User: This site on Cdc6A, a cell division control protein 6 family protein from Nitrososphaerota, mixes acidic and basic side chains on helices with a neighboring stretch of strand and loop. How can a binder satisfy so many polar groups while displacing the water around them? I have an 89-residue minibinder to start from.

Target: MACREHGDARRAIKLLDVAAKTAELKQDKCITDEHIRLASQRVEIDKESQQLNAFSLHEKLLVITIMKSPNISTGDVYSGYKLLCKTTHQNTLTQRRITQMLNEIELSGLITGKMIHQGIHGNTKKFNLTVMPDLVKNTLKSDEILVGTL

Starting binder: SQRMKRAVFRTAVRLGKRFRKRLKDPKVRRMLSRFIRKAEKSLRTGRYDLRKMIKDLKHIVVDAMPDREDYELVKTLLTIVRIAVAAAQ

Predicted starting complex, target first:
């Protein structure tokens, strides 16, 4: 797992490595559940930090909003986002646009939305991080626009 | 392919059962048990919804966050399954 992880081939090699080691855990005592866990953590943290760094400023503000208010509705995300825009002197995007951005961020895997059924009045979507808040804080703390919002 | 999707679900069941033994939070353990039963049902029926499987694991990850060790176990399971799903596509 640790060796031979370079470039675009790295994802294919990592997948093969994980799948092969899963299928052959009984064969080799040097690959244990703990080794798989540690290697997966290291690789996943690096990728998630890289993904987050590549987001636009407004995508980052949405992630920060969700970090600060777990299990938050789309409407409340928009309210918190507008407050952060005011604090950072950024123009707000429309609620329609940030809803689209939330769906895109969810596809990246850093947040997840869960539909909550509220009876005959319909469904409400709630968002949470799928990464620890300290990953978000450590990744974004070097950004002078964002550091005050963390 | 159907064969690769079946392999993904078999992997999820096998690793899910191993990691469940190490989970400390009873709520997270029950959620993972439910996930495992759903995956076993998919293996019996031959109906594989890879997106739903990923989504269910993400919800367990969220609920596991209060205990870092439980979070790391469920996150690892999610990572392995995501990689296997990408290979199956």
């Amino acid at each position: 797992m640790a060796c031979r992880e370079h470039g675009d081939a790295r994802r294919a090699i990592k997948l093969l490595d994980v799948a092969a080691k899963t299928a052959e855990l009984k064969q080799d005592k040097c690959i244990t559940d703990e080794h798989i866990r540690l290697a997966s953590q290291r690789v996943e943290i690096d990728k998630e930090s890289q993904q987050l760094n590549a987001f636009s400023l407004h995508e980052k503000l949405l992630v920060i909003t969700i970090m600060k208010s777990p299990n938050i509705s789309t409407g409340d995300v928009y309210s918190g986002y507008k407050l952060l825009c005011k604090t950072t002197h950024q123009n707000t995007l429309t609620q329609r646009r940030i809803t689209q951005m939330l769906n895109e961020i969810e596809l990246s895997g850093l947040i997840t939305g869960k539909m909550i059924h509220q009876g005959i009045h319909g469904n409400t979507k709630k968002f949470n991080l799928t990464v620890m808040p300290d990953l978000v804080k450590n990744t974004l703390k070097s950004d002078e626009i964002l550091v005050g919002t963390l | 392919s159907q064969r690769m999707k079946r392999a993904v679900f078999r992997t999820a069941v096998r690793l899910g059962k191993r990691f469940r033994k190490r989970l400390k939070d009873p709520k997270v353990r029950r959620m993972l048990s439910r996930f495992i039963r759903k995956a076993e049902k998919s293996l019996r029926t031959g109906r594989y919804d890879l997106r739903k499987m990923i989504k269910d694991l993400k919800h367990i990850v969220v609920d596991a966050m209060p205990d870092r060790e439980d979070y790391e176990l469920v996150k690892t399971l999610l990572t392995i399954v995501r990689i296997a799903v990408a290979a199956a596509q």

Advisor: The starting binder sets helices 1 and 4 against the charged helices, while helix 3 and part of helix 4 meet the strands and loop. All structures and binding effects here are computed estimates, with no experimental test behind them.

User: What does M65K/E72Q do to the starting binder?

Advisor: Predicted binding is weaker. Binder Met65 lies against target residues Leu129 through Met132; lysine keeps the Met132 contact and hydrogen-bonds to the Leu129 and Val131 backbone. On helix 4, Gln72 loses glutamate's salt bridge to target Arg37 and hydrogen bond to Gln41. That loss may matter, but the binder also shifts, and neither substitution is isolated.

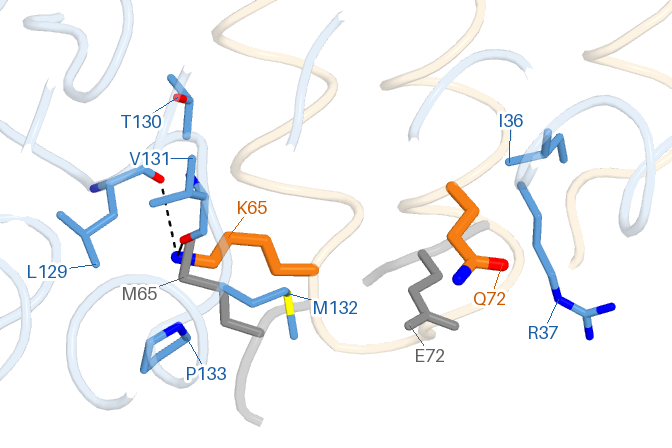
M65K/E72Q near target Arg37 and Leu129 through Met132, with old side chains gray, new ones orange and target residues blue. Dashes in these pictures mark polar contacts in a single prediction; only those that persist from model to model count as bonds in the text.

User: What about S33D/M65K?

Advisor: This candidate also has weaker predicted binding than the start. Binder position 33, on helix 2, has no lasting target contact either way. Lys65 makes the same backbone bonds, but the binder shifts, losing its Arg68 salt bridge to target Asp134 and its Glu72 bond to target Gln41. The start remains the best design so far.

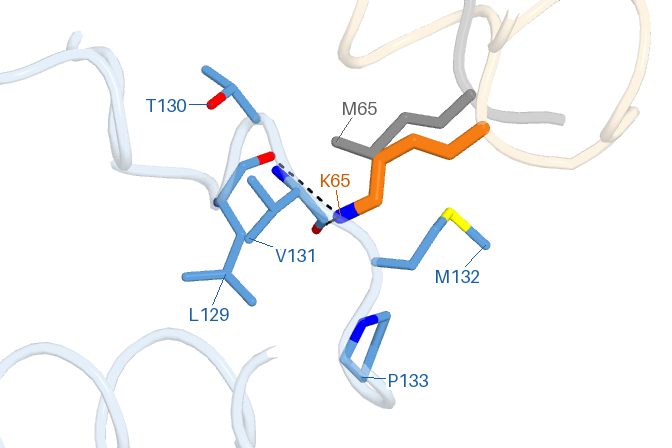
M65K beside target Leu129 through Pro133.

User: And K58Q/M65L/L73Y?

Advisor: Predicted binding is stronger, and all three carry forward. On helix 3, Gln58 adds a hydrogen bond to target Thr112, where lysine only packs, while Leu65 keeps just the contact with target Met132. On helix 4, the larger Tyr73 reaches target Asp33 as well as Arg37. Binder Lys55 also gains a bond to Thr112. Better polar pairing and wider coverage plausibly help, though no single substitution can take the credit.

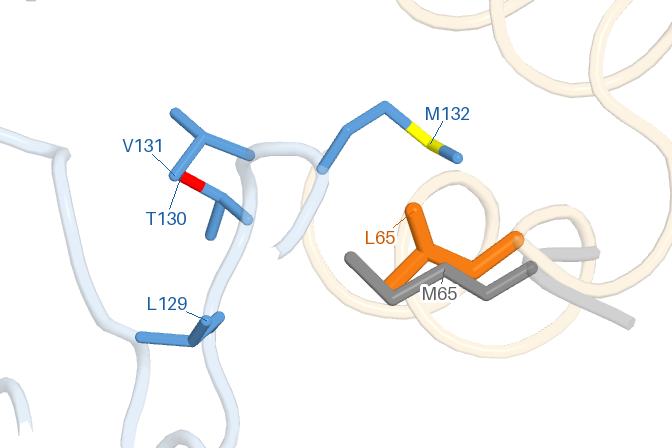
M65L beside target Leu129 through Met132.

User: What happens on adding P66G/A86M?

Advisor: The prediction is stronger binding, making this the best design so far. Binder Met86, on helix 4, rests against target Asp8, which alanine only grazes. Loop position 66 has no persistent target contact as proline or glycine, though glycine may relax the turn. An unfavorable approach of binder Arg82 to target Lys47 also disappears, so the cause is uncertain.

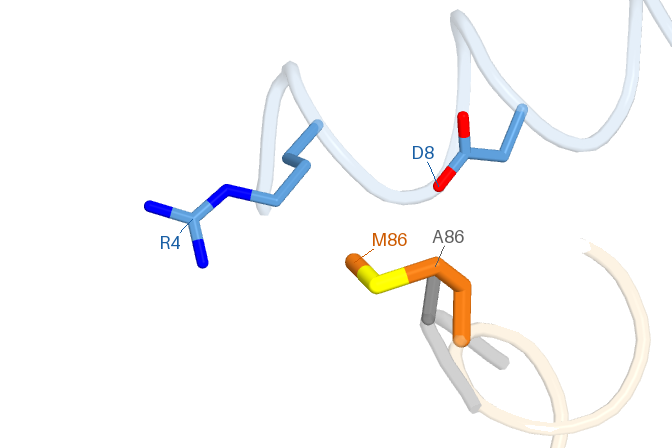
A86M with target Arg4 and Asp8.

User: How does K75R/Q89W compare with that?

Advisor: Binding is predicted to be weaker. Binder Lys75, on helix 4, pairs with target Glu48 and hydrogen-bonds to the Thr130 backbone. Arginine keeps both and adds bonds to target Glu44 and Thr130, while terminal Trp89 loses glutamine's faint touch on target Glu5. The contacts do not explain the decline.

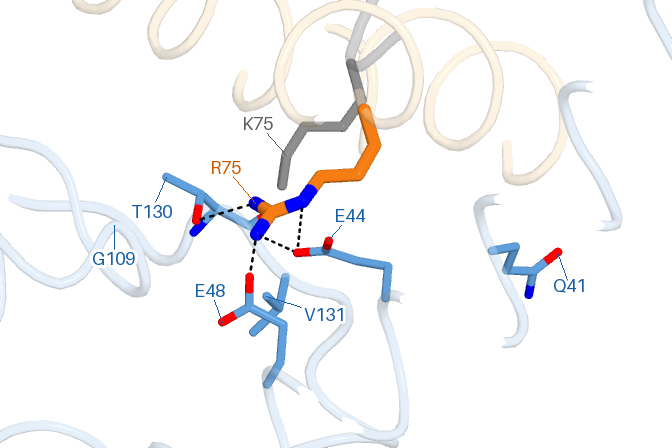
K75R among target Glu44, Glu48 and Thr130.

User: What comes of L65F/T76Y?

Advisor: It gives weaker predicted binding. Binder Phe65 covers more of the target loop than leucine does. On helix 4, Tyr76 still meets target Ile36 and Ser40 but lacks threonine's hydrogen bond to Ser40. Binder Phe19 and Tyr71 lose contacts too, suggesting that the two rings disturb the fit elsewhere.

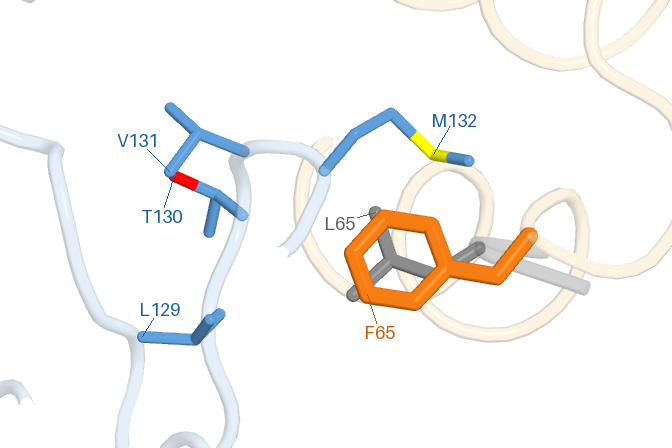
L65F alongside target Leu129 through Met132.

User: And F19S/R22P, on helix 1?

Advisor: Predicted binding weakens. Binder Phe19 and Arg22 both lie against target Asp33, the arginine forming a salt bridge, and neither replacement holds a target contact. Helix 4 loses some packing as well. Serine is probably too short to reach, and proline may distort the helix.

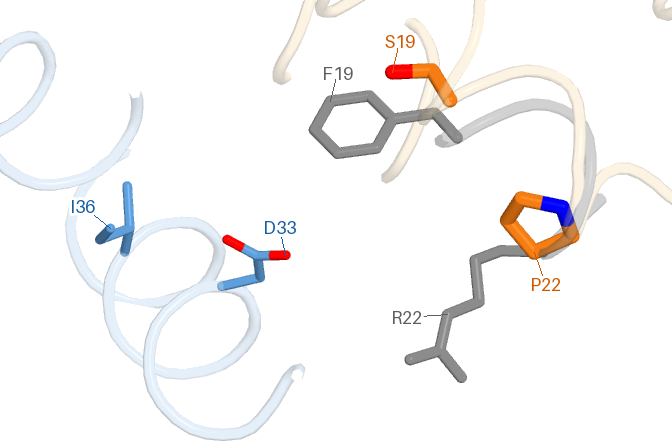
F19S/R22P near target Asp33 and Ile36.

User: What if L65M/Y73L/M86A restores three starting residues?

Advisor: Predicted binding is about the same, so the best design so far stays. Binder Met65 spreads onto target Thr130 and Val131, while Leu73 and Ala86 lose their predecessors' contacts with target Asp33, Arg37 and Asp8. Gains and losses may cancel, or each may be small.

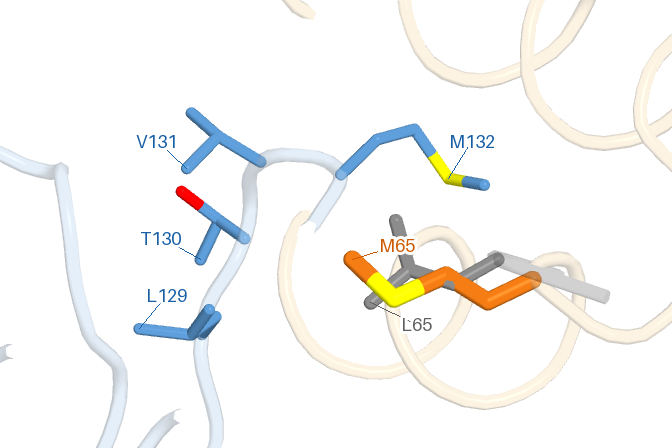
L65M next to target Thr130, Val131 and Met132.

User: How does K75L/I80L fare?

Advisor: Much weaker binding is predicted. Binder Leu75 leans on target Glu44 but cannot replace lysine's salt bridge to Glu48 or its bond to the Thr130 backbone. Position 80, also on helix 4, loses only glancing contacts. Putting a hydrocarbon in place of a charged donor among acidic residues is the likelier cause, though it is not isolated.

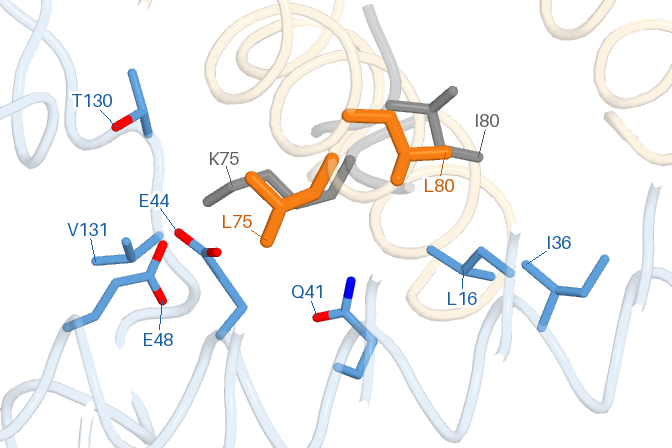
K75L/I80L with target Ile36, Glu44, Glu48 and Thr130.

User: What about L65P/E72D?

Advisor: Predicted binding is far weaker. The binder cannot be placed reliably, so its new contacts are unknown. Proline may disrupt helix 3 where Leu65 meets target Met132, and aspartate may be too short to reproduce binder Glu72's pairing with target Arg37.

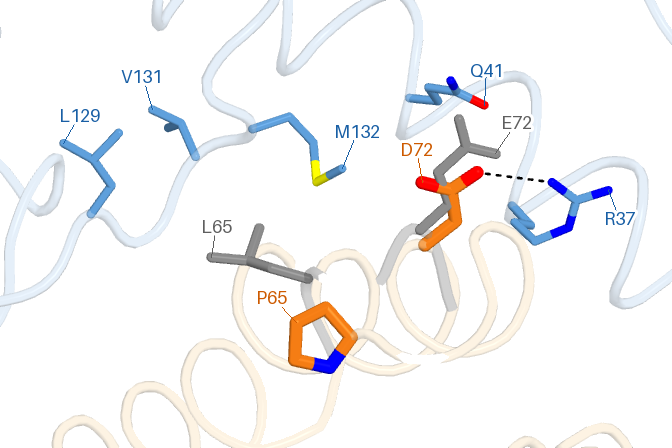
L65P/E72D with target Arg37, Gln41 and Met132.

User: And Q58V/Y73F/K75M?

Advisor: Here too predicted binding is much weaker, with no dependable arrangement of the complex. Each substitution removes a polar group. Valine cannot make binder Gln58's side-chain bond to target Thr112, methionine cannot make binder Lys75's bonds to target Glu48 and Thr130, and phenylalanine lacks Tyr73's hydroxyl. Their separate costs are unknown.

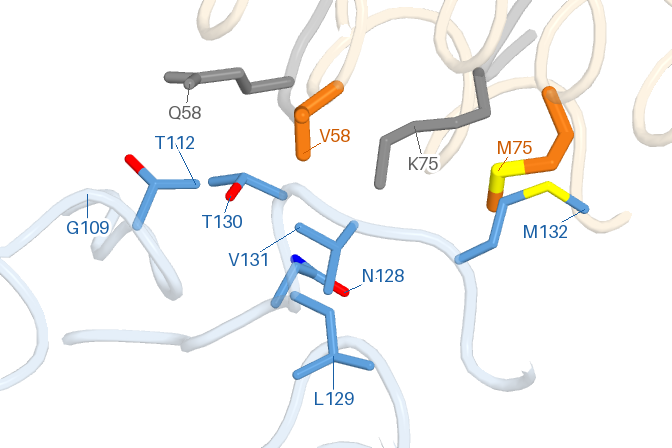
Q58V/K75M with target Thr112, Asn128 and Thr130.

User: What does T76A/M86A do?

Advisor: It leaves predicted binding essentially unchanged and is not kept. Binder Ala76 loses threonine's hydrogen bond to target Ser40 and only brushes that helix, while Ala86 still reaches target Asp8. Binder Phe19 gains contact with target Ile36. Neither Thr76 nor Met86 appears essential.

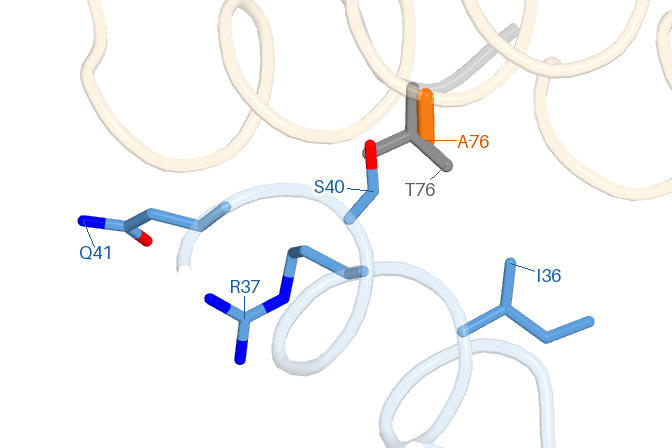
T76A facing target Ile36, Arg37 and Ser40.

User: How about H59L/M86R?

Advisor: There is no real change in predicted binding, and the best design so far stands. On helix 3, Leu59 lies against target Lys114 as histidine does. Binder Arg86 gives up methionine's contact with target Asp8 and merely skims Glu5, again suggesting that position 86 is tolerant.

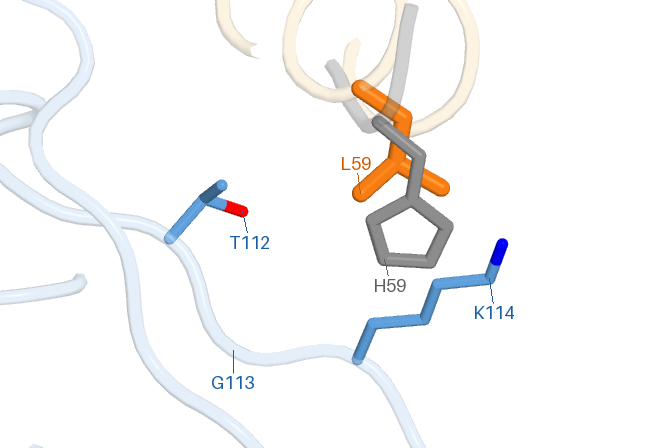
H59L beside target Thr112, Gly113 and Lys114.

User: What follows from R22G/K55Y/Y73N?

Advisor: Predicted binding becomes much weaker. Binder Gly22 loses the salt bridge to target Asp33, and Asn73 loses tyrosine's packing against target Asp33 and Arg37. On helix 3, Lys55 pairs with target Glu106 and hydrogen-bonds to Thr112 and the Gly113 backbone, whereas tyrosine hardly engages that patch. Losses on three helices probably add up.

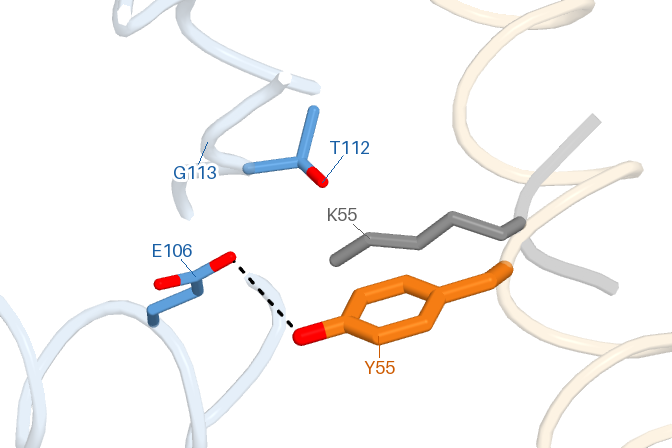
K55Y near target Glu106, Thr112 and Gly113.

User: And H59R/E72A/M86A?

Advisor: This candidate is predicted to bind far more weakly. Binder Arg59 brings a positive charge beside target Lys114, and Ala72 still touches target Arg37 but cannot form glutamate's salt bridge. Ala86 loses contact with target Asp8, but earlier candidates tolerate that substitution, so the two charge changes are the likelier causes.

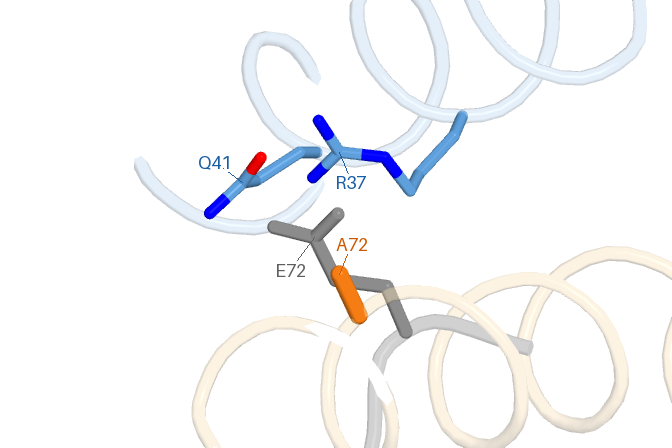
E72A opposite target Arg37 and Gln41.

User: What is the effect of F19Y/R22F/V61L?

Advisor: Far weaker binding is expected. Binder Tyr19 and Phe22 both lose hold of target Asp33, and the salt bridge goes with the arginine. On helix 3, Leu61 meets target Thr130 as valine does, but binder Lys75 loses its bond to that residue's backbone. The disturbance seems to spread beyond the substituted positions.

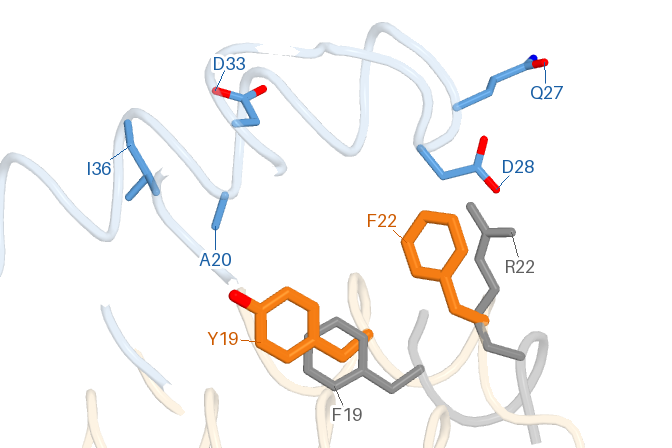
F19Y/R22F near target Gln27, Asp33 and Ile36.

User: How does R3K/L65K turn out?

Advisor: Predicted binding is stronger, and this becomes the best design so far. Binder position 3, on helix 1, has no stable target contact before or after. Lys65 keeps leucine's packing against target Met132 and adds hydrogen bonds to the Leu129 and Val131 backbone, while binder His59 gains one to the target's Gly113 backbone. Lysine plausibly suits this loop because its carbon chain can pack while its amine reaches carbonyl oxygens. Yet it makes the same bonds in the first two candidates, so any benefit seems to depend on the accompanying sequence and how the binder sits.

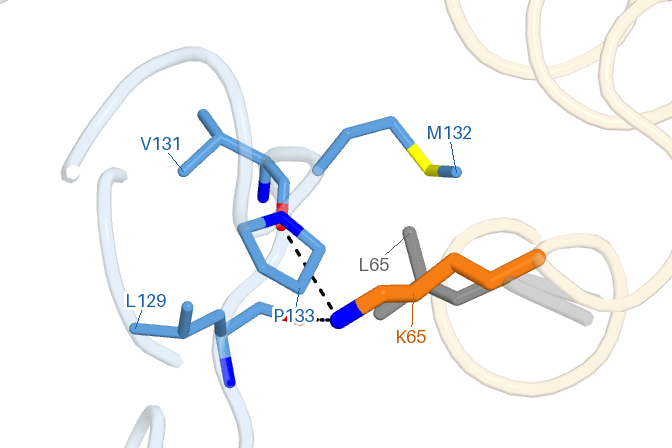
L65K with target Leu129, Val131 and Met132.

User: From there, what does H59Q/T76V do?

Advisor: It weakens predicted binding. Binder Gln59 loses histidine's bond to target Gly113 and scarcely reaches Lys114. Val76, similar in shape to threonine, keeps the contact with target Ser40. The contacts point toward position 59, without proving it responsible.

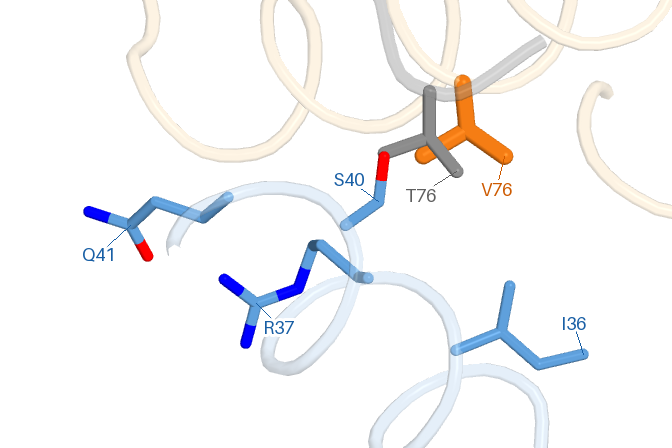
T76V facing target Ile36, Ser40 and Gln41.

User: And R14V/V62L/T79E?

Advisor: Predicted binding is much weaker. On helix 4, Glu79 replaces threonine's hydrogen bond to target Glu44 with a negative charge near both Glu44 and Glu48. Binder Val14 gains contact with target Ala23, and Leu62 reaches target Thr112 as well as Asn128, but its helix 3 neighbors Gln58, His59 and Val61 lose contacts. Repulsion and crowding could both contribute.

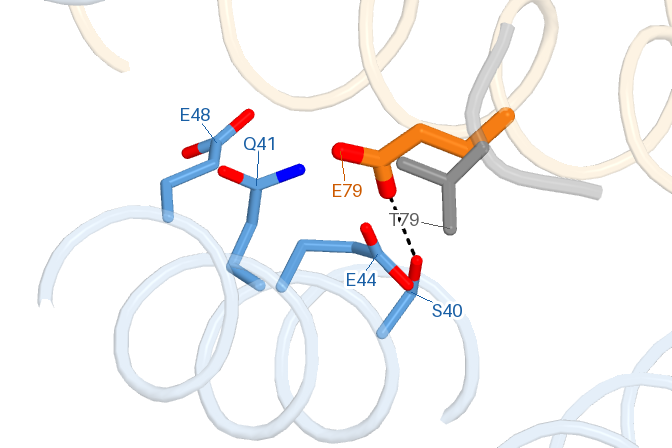
T79E near target Ser40, Glu44 and Glu48.

User: Which design is best overall?

Advisor: It is the one carrying R3K/K58Q/M65K/P66G/L73Y/A86M, with far stronger predicted binding than the start and a confidently modeled interface.

Final binder: SQKMKRAVFRTAVRLGKRFRKRLKDPKVRRMLSRFIRKAEKSLRTGRYDLRKMIKDLQHIVVDAKGDREDYEYVKTLLTIVRIAVMAAQ

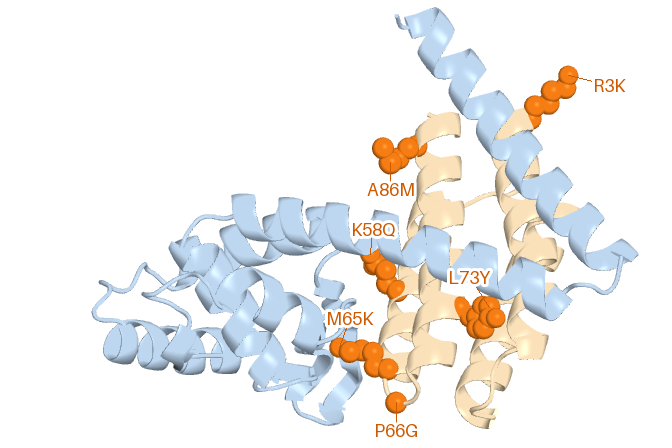
The whole final complex, with the target pale blue, the binder pale orange and side chains that differ from the start as orange spheres.

User: What does this target want from a binder?

Advisor: The predictions favor charges matched locally, with hydrogen bonds to exposed backbone, although grouped substitutions leave individual roles inferred. On helix 4, they favor lysine at 75 for target Glu48 and the Thr130 backbone, glutamate at 72 for target Arg37, and a neutral hydroxyl at 79 for target Glu44. Binder Arg68 and Tyr71 also hold the region around target Met132, but are never varied.

Along the target's strands and loop, the favored binder side chains both reach and donate hydrogen bonds: Lys55 for target Glu106 and Thr112, Gln58 for Thr112 and, in a suitable background, Lys65 for the Leu129 and Val131 backbone. Histidine or leucine at 59 can cover target Lys114, with compact valines retained at 61 and 62. Binder Phe19, Arg22 and Tyr73 cover the area around target Asp33, while position 86 is permissive.

The predictions argue against removing those salt bridges, placing like charges beside target Lys114 or Glu44 and Glu48, and putting proline into contacting helices. They also give no support to bulk for its own sake, since candidates with larger side chains at 65 and 75 can touch more of the target and still have weaker predicted binding.